Designing a minibinder for a replication factor A domain

The target is a replication factor A C-terminal domain-containing protein from Neocallimastigaceae, possibly just one domain of it.

Target sequence: MPITKIRNILSSKQIPNKYRCRVKVVDYMPRKFENFTRPYCTICKKTFDKVKDHEPVCVRCEASGNKIKYAFLFSLLVEDDGKHFLPIIIFEIGKLWKFGTKHYYIDKEKVIGGSKTTLCGNYFDVCIERYKTKQGIRQKVFDTRLI

Its site spans strands bearing D27, M29, S75, L77, P87, I89 and R138, and loops bearing R31, F85, K134 and Q135. The binder has 93 residues, and every swap is made in the binder.

Starting binder: MYTDEQIEELVEQAKEIIKNRDYSGATEMTLEQAEKYIAELYKQAPSAWEVPDDDDDGEPGFYLIPVGDTVYLIYLINDEEISKGYVFELTAQ

In silico complex, binder last:
Amino acid sequence: MPITKIRNILSSKQIPNKYRCRVKVVDYMPRKFENFTRPYCTICKKTFDKVKDHEPVCVRCEASGNKIKYAFLFSLLVEDDGKHFLPIIIFEIGKLWKFGTKHYYIDKEKVIGGSKTTLCGNYFDVCIERYKTKQGIRQKVFDTRLI
Amino acid sequence: MYTDEQIEELVEQAKEIIKNRDYSGATEMTLEQAEKYIAELYKQAPSAWEVPDDDDDGEPGFYLIPVGDTVYLIYLINDEEISKGYVFELTAQ
């Protein structure tokens, strides 16, 4: 899969589409790395807010225990040429997430394999899907195996 | 320019505005106008923050785009009753 420049992604009228990009992280959200994960209810299929020092209980259906997993949910702002920028969302439920040369995974609620400072390094390849939502055109990460 | 604490406060302020459906402080525009406005703000901003939706995981919620001393909160609604963009001008504390 060839590398596509952000400039060409932004000008393309082909939506939805999938791209491989070589990019660098400019910024991220949320501000704290421990908040890159959220508890996820497998019954409701939605994340919910953590409660400090408490076992997670789904706010919608009160499920707990093995019904609850953790997911990565965060956003990055990336660039490839210093002039064009692209926001991307990472949503991955309780599995290995590969980012550049780093492997991140969730063990219980804790992210293992890195920190937010390891996100802001050299350029890396990422696969994104650009798609329409009811709130506009957005990008999300898909299939991190294409390093 | 902005500290992590300032940014997190702006995020919470934005969430409260949207939760309460308080659009009284917004400049209202069409979705097309809002997308163009976002694109123009990206050219001026040193950074931008897309905050995912709390209730619709993996979907966009709102944008915070800092330009100078102003942080633009942009929220897009496209449902059966409302098809609009709302632009708020926020100031960090």

All structures and binding effects here are computed, and would need confirming by experiment.

1. Q: Is predicted binding gained or reduced with E8K and S47D? A: Greatly reduced. Originally, binder E8 rests against target R31, and binder S47 hydrogen-bonds to target D27. The variant has no reliable pose. Each swap would bring like charges together, lysine near arginine and aspartate near aspartate, so either could be responsible.

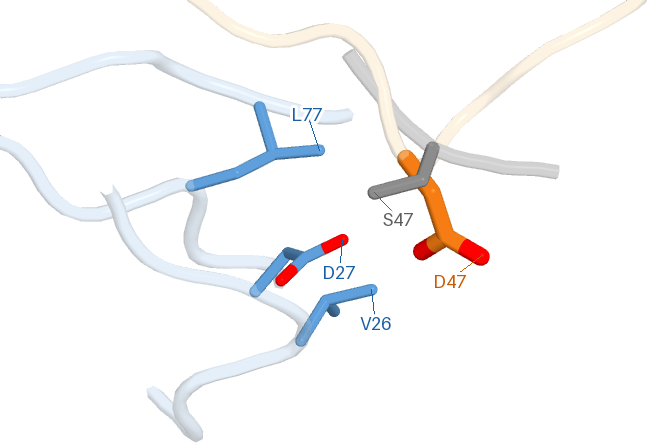
S47D, laid onto the earlier pose, by target V26, D27 and L77, with the old side chain gray, the new one orange and target residues blue. Each close-up shows one of several predicted models, with close polar atoms joined by dashes; the text goes by what most predictions agree on, which may be fewer bonds.

2. Q: How do E8D and Y42R change predicted affinity? A: They lower it, and the binder's placement becomes uncertain. Aspartate keeps the charge of binder E8 but has less reach toward target R31. Arginine replaces a ring that grazes target P87, perhaps a poor trade beside a nonpolar residue. The two effects cannot be separated.

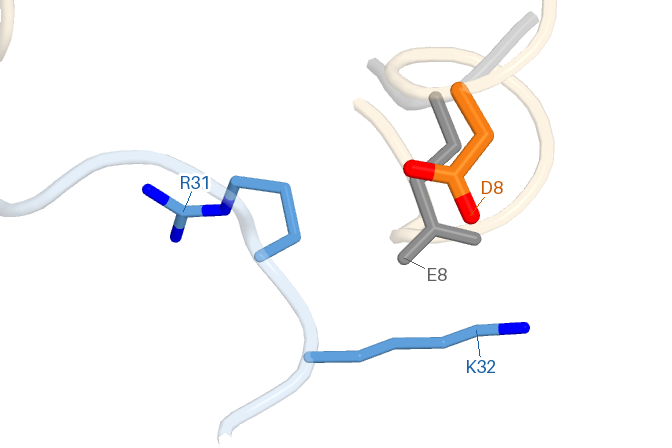
E8D beside target R31 and K32.

3. Q: Does D55F leave predicted binding unchanged? A: Yes, about unchanged. In a binder loop, D55 makes a salt bridge with target R60 and a backbone hydrogen bond to target K46. Phenylalanine instead lies against target I89 and F91, and the pose shifts. New hydrophobic contact may offset the lost polar bonds. The starting design stays.

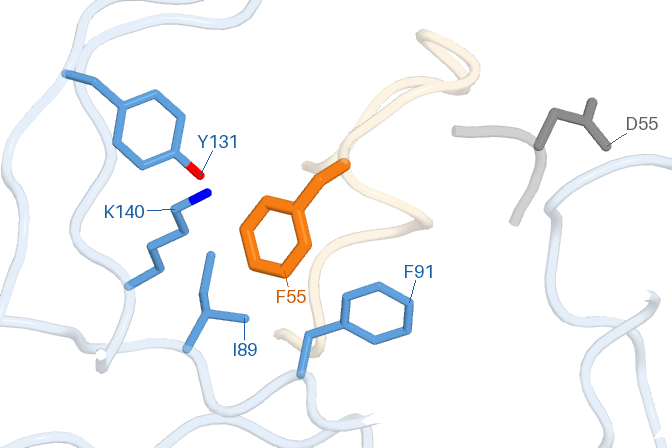
D55F with target I89, F91, Y131 and K140, the old binder laid onto the new pose.

4. Q: True or false: D4F with G61S is predicted to favor binding. A: False; the pair strongly disfavors it, leaving no dependable pose. D4, in the binder's first helix, forms salt bridges with target R31 and K116, which phenylalanine cannot do. Binder G61 only brushes target Q135, though serine could also strain its strand.

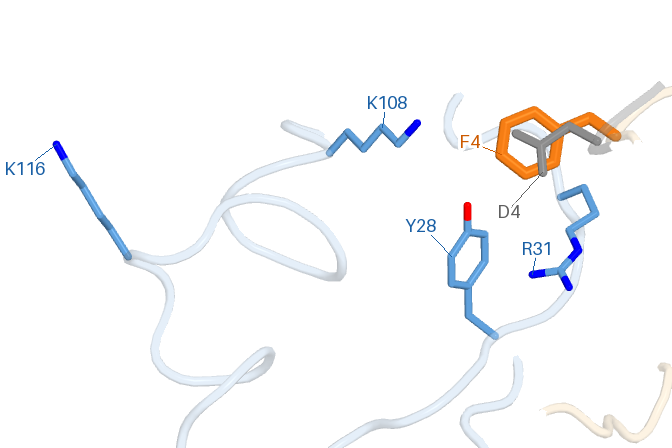
D4F among target Y28, R31, K108 and K116.

5. Q: Is predicted binding gained or reduced with L76Q and N78D? A: Gained, by a wide margin. On the binder's fourth strand, Q76 keeps leucine's contact with target Q135 and adds a hydrogen bond to target R138. D78, like the asparagine, touches target K134 and bonds to its backbone. Binder Y42 and Y63 also settle against target P87, and binder A48 against target L77. Polar side chains plausibly suit this polar, basic patch. Both swaps enter the best design so far.

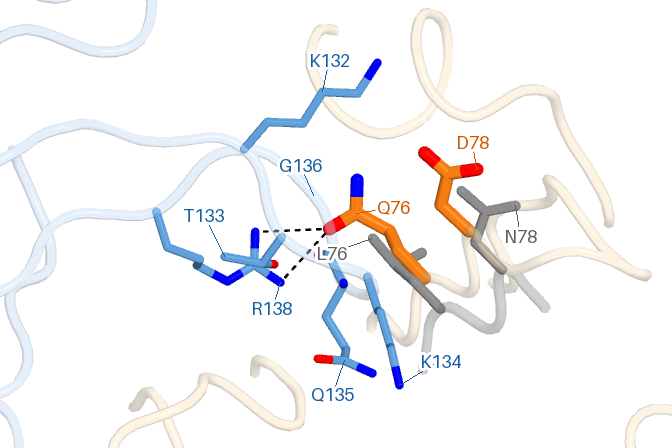
L76Q and N78D along target K132 through G136 and R138.

6. Q: How do D4A and E35M change predicted affinity? A: They lower it sharply. Binder A4 still touches target R31 but cannot form the salt bridge of D4. At binder position 35, glutamate and methionine both barely reach the target. A second setback on removing D4 suggests its charge matters, although neither variant changes it alone.

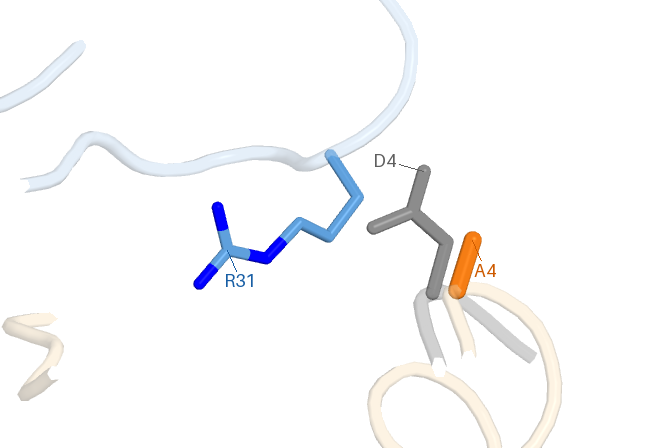
D4A beside target R31.

7. Q: Do S47F and G61E leave predicted binding unchanged? A: No, it falls steeply, and no trustworthy pose emerges. Phenylalanine is bulky and lacks the hydroxyl that binder S47 offers target D27. Glutamate adds size and charge where binder G61 skims target Q135 and R138. Both positions may be short of room.

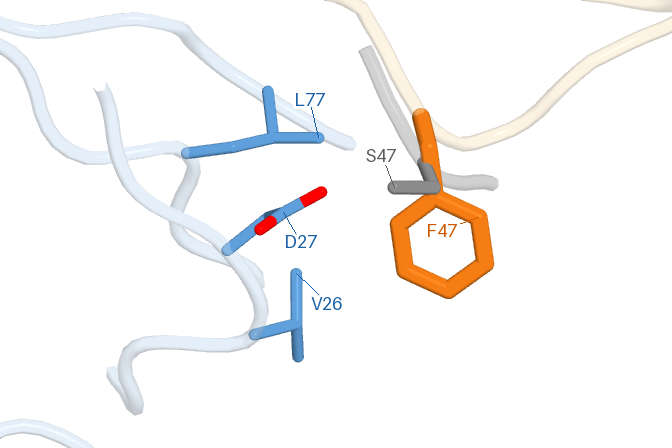
S47F near target V26, D27 and L77.

8. Q: True or false: P46D with D78N is predicted to favor binding. A: False; it is essentially unaffected. Binder position 46 trades a faint contact with target V26 for one with target F85. Binder N78 keeps the backbone bond and contact with target K134. Unless the swaps cancel, the charge at 78 is dispensable, hinting that L76Q mattered more in variant 5. Neither swap is kept.

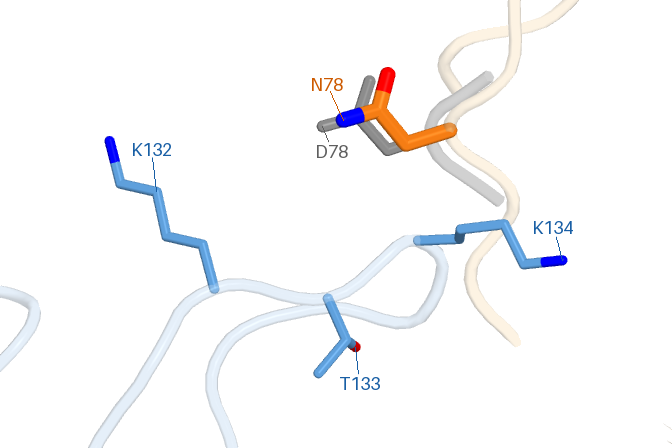
D78N beside target K132, T133 and K134.

9. Q: Is predicted binding gained or reduced with A39D and Y63E? A: Gained. Binder position 39 has no lasting target contact before or after. Binder Y63 touches target P87 and hydrogen-bonds to target R138, whereas E63 only grazes them. Binder E50 moves against target S75 and R138, while binder Q76 loses its bond to that arginine. These contacts do not readily explain the gain, though extra negative charge may suit a basic surface. Both swaps are carried forward.

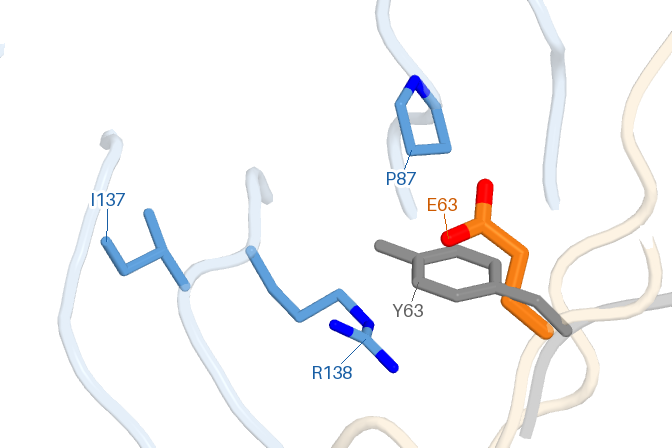
Y63E near target P87, I137 and R138.

10. Q: How do E35D and P60E change predicted affinity? A: They lower it greatly. Binder D35 gains a salt bridge with target K132, where glutamate hardly met the target. But binder P60 nestles among target I89, T133, Q135 and R138, and E60 holds none of them. Binder S47 also loses target D27, and binder Y42 loses target F85. The new bridge apparently cannot make up for these losses.

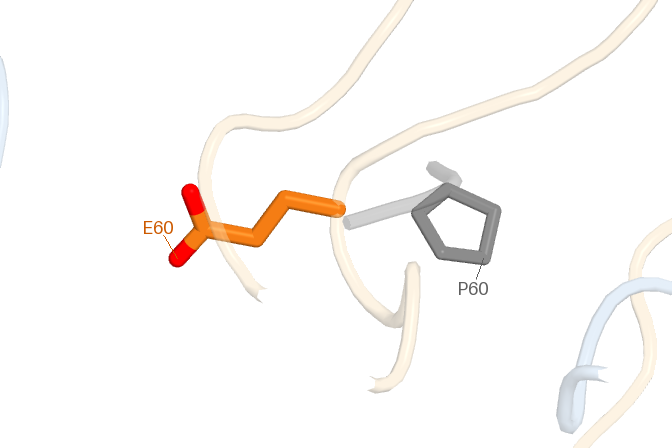
P60E, with the old binder laid onto the new pose and no target residue close enough to draw.

11. Q: Does D79E leave predicted binding unchanged? A: No, it drops sharply. In a binder loop, D79 just brushes target K134, and E79 has no steady contact. Binder E63 gains a salt bridge with target R138, but the S47 and Y42 contacts with target D27 and F85 vanish again. The local change seems too small to explain this; the extra methylene may alter how the whole binder sits.

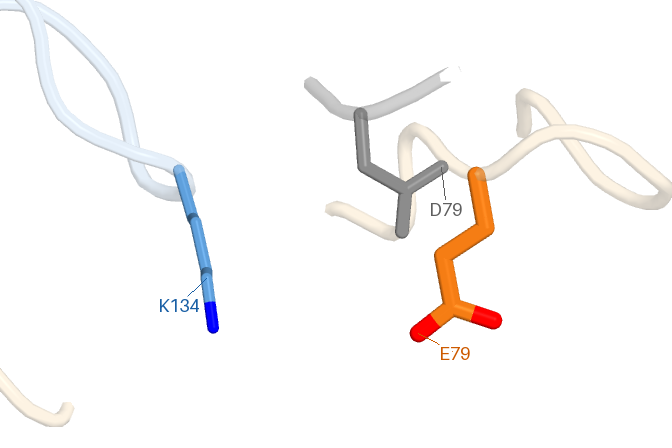
D79E near target K134.

12. Q: True or false: P60S is predicted to favor binding. A: False; it makes little difference. Serine gives up proline's broad contact but touches and hydrogen-bonds to target Q135. Binder S47 fits less closely against target D27, yet keeps its hydrogen bond. Proline is therefore not essential, and a small residue that stays engaged may suffice. The best design so far retains P60.

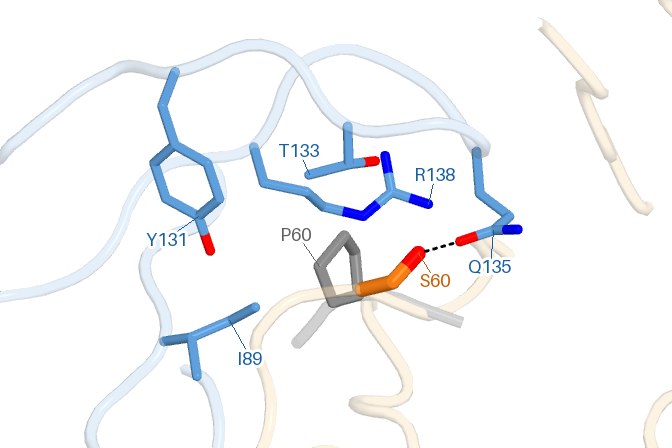
P60S among target I89, Y131, T133, Q135 and R138.

13. Q: Is predicted binding gained or reduced with S47N and Y75Q? A: Much reduced. Binder N47 leans on target L77 and gives up serine's bond to target D27. Binder Q75 hydrogen-bonds to target Q135, which tyrosine only skimmed, but binder Y42 and A48 lose target F85 and L77. Acidic, aromatic and amide replacements for S47 have all fared badly, pointing to a need for its small hydroxyl, though each came with a second swap.

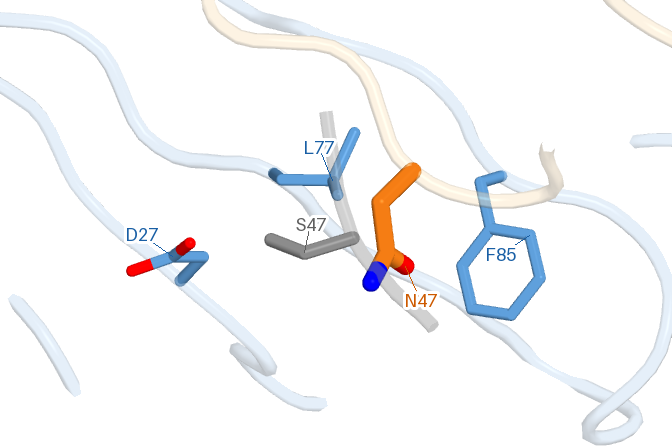
S47N near target D27, L77 and F85.

14. Q: How do A48Y and E63R change predicted affinity? A: They lower it. Binder Y48 extends alanine's contact with target L77 to target P87, while binder Y42 loses target F85. Binder R63 bonds to the backbone of target I137, but brings a positive charge close to target R138, where glutamate offered a negative one. Repulsion, crowding or both could be the cause.

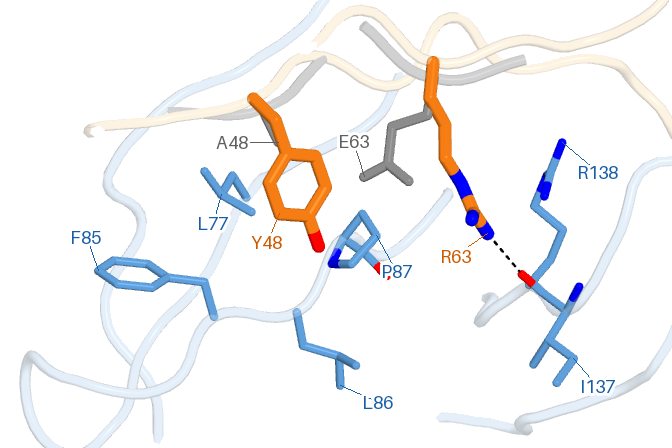
A48Y and E63R with target L77, F85, L86, P87, I137 and R138.

15. Q: Do E50N and D55E leave predicted binding unchanged? A: Yes, roughly. On the binder's second strand, N50 keeps the backbone bond to target S75 but loses glutamate's salt bridge with target R138. Binder E55 drops the backbone bond that aspartate made to target K46. Binder D53 now pairs with target R138 and binder D56 touches target K46, so neighbors seem to compensate. Neither swap is adopted.

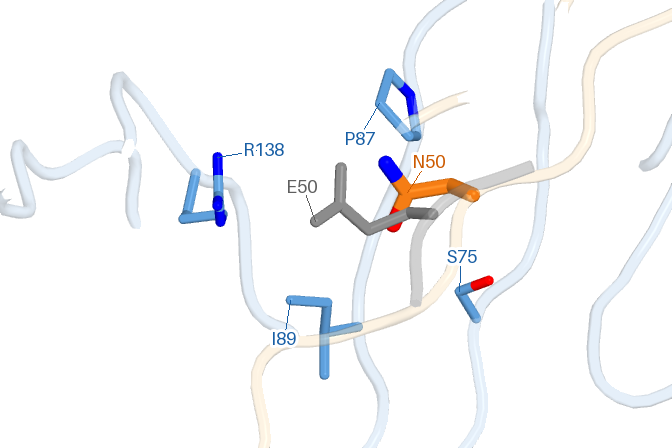
E50N with target S75, P87, I89 and R138.

16. Q: True or false: P46N is predicted to favor binding. A: True. Proline and asparagine alike barely reach target V26, so direct contact does not explain it. Binder E50 shifts toward target P87, and binder Y75 closes on target Q135. Asparagine may let the binder loop sit better, but aspartate gave no gain in variant 8, so simply removing proline may not be enough. P46N joins the best design so far.

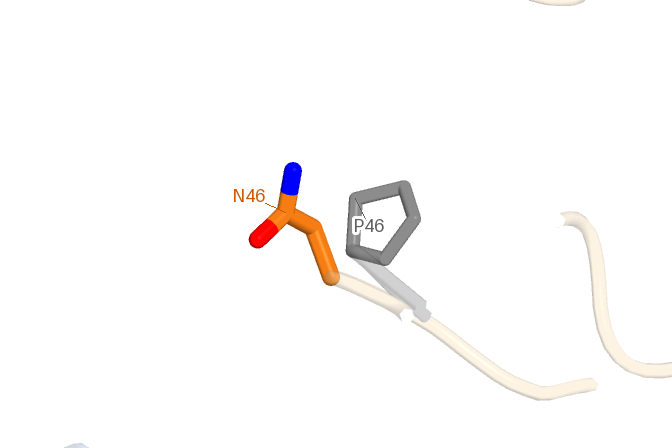
P46N, with no target residue near enough to draw.

17. Q: Is predicted binding gained or reduced with A45Q and E50V? A: Reduced. Binder position 45 only grazes target F85 either way. Binder V50 keeps the backbone bond to target S75 but loses the salt bridge with target R138 and the contact with target I89. Binder D57 also lets go of target T47. Unlike in variant 15, no other acid picks up R138, which may account for the difference, though A45Q could contribute.

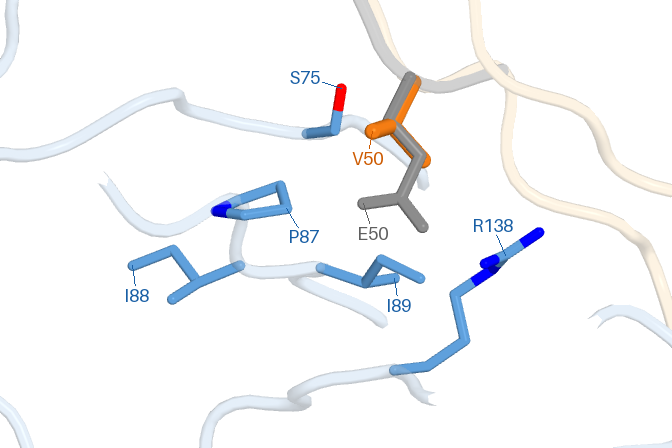
E50V with target S75, P87, I88, I89 and R138.

The best design overall is variant 16, carrying A39D, P46N, Y63E, L76Q and N78D. It has a confidently modelled interface and far better predicted binding than the start.

Final binder: MYTDEQIEELVEQAKEIIKNRDYSGATEMTLEQAEKYIDELYKQANSAWEVPDDDDDGEPGFELIPVGDTVYLIYQIDDEEISKGYVFELTAQ

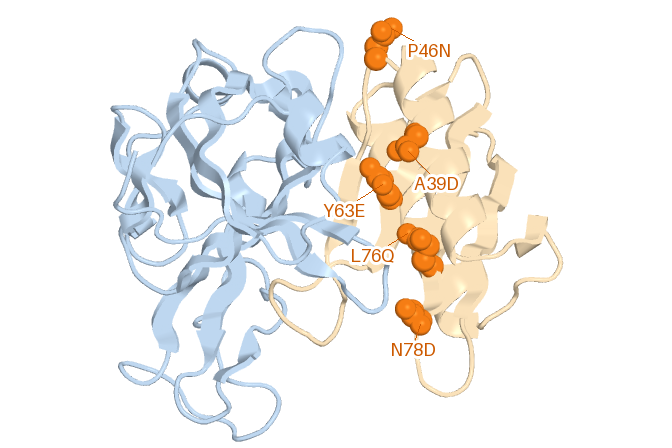
The whole final complex, with the target pale blue, the binder pale orange and the changed side chains as orange spheres.

What does this target want? The predictions favor acidic binder residues facing its basic ones: D4 and E8 at target R31, and E50 or a nearby acid at target R138. They favor a small hydroxyl at binder position 47, bonding to target D27 alongside binder W49, with the backbone of position 50 bonded to target S75. Nonpolar contact comes from binder I7 and W49 on target M29, Y42 on target F85 and P87, A48 on target L77, and P52 on target L73 and I89, though several of these were never varied. Binder D57 holds target T47, and position 60 accepts proline or serine. Near the target's K134 and Q135 loop, the predictions favor binder Q76 and either aspartate or asparagine at 78. Binder N46 is also favored, as is D39 together with E63, despite little direct contact.

The predictions argue against like charges beside target D27, R31 or R138, removing the acid at binder position 4, enlarging binder S47, and glutamate at binder position 60 or 79. Of these warnings, only D79E rests on a swap made alone.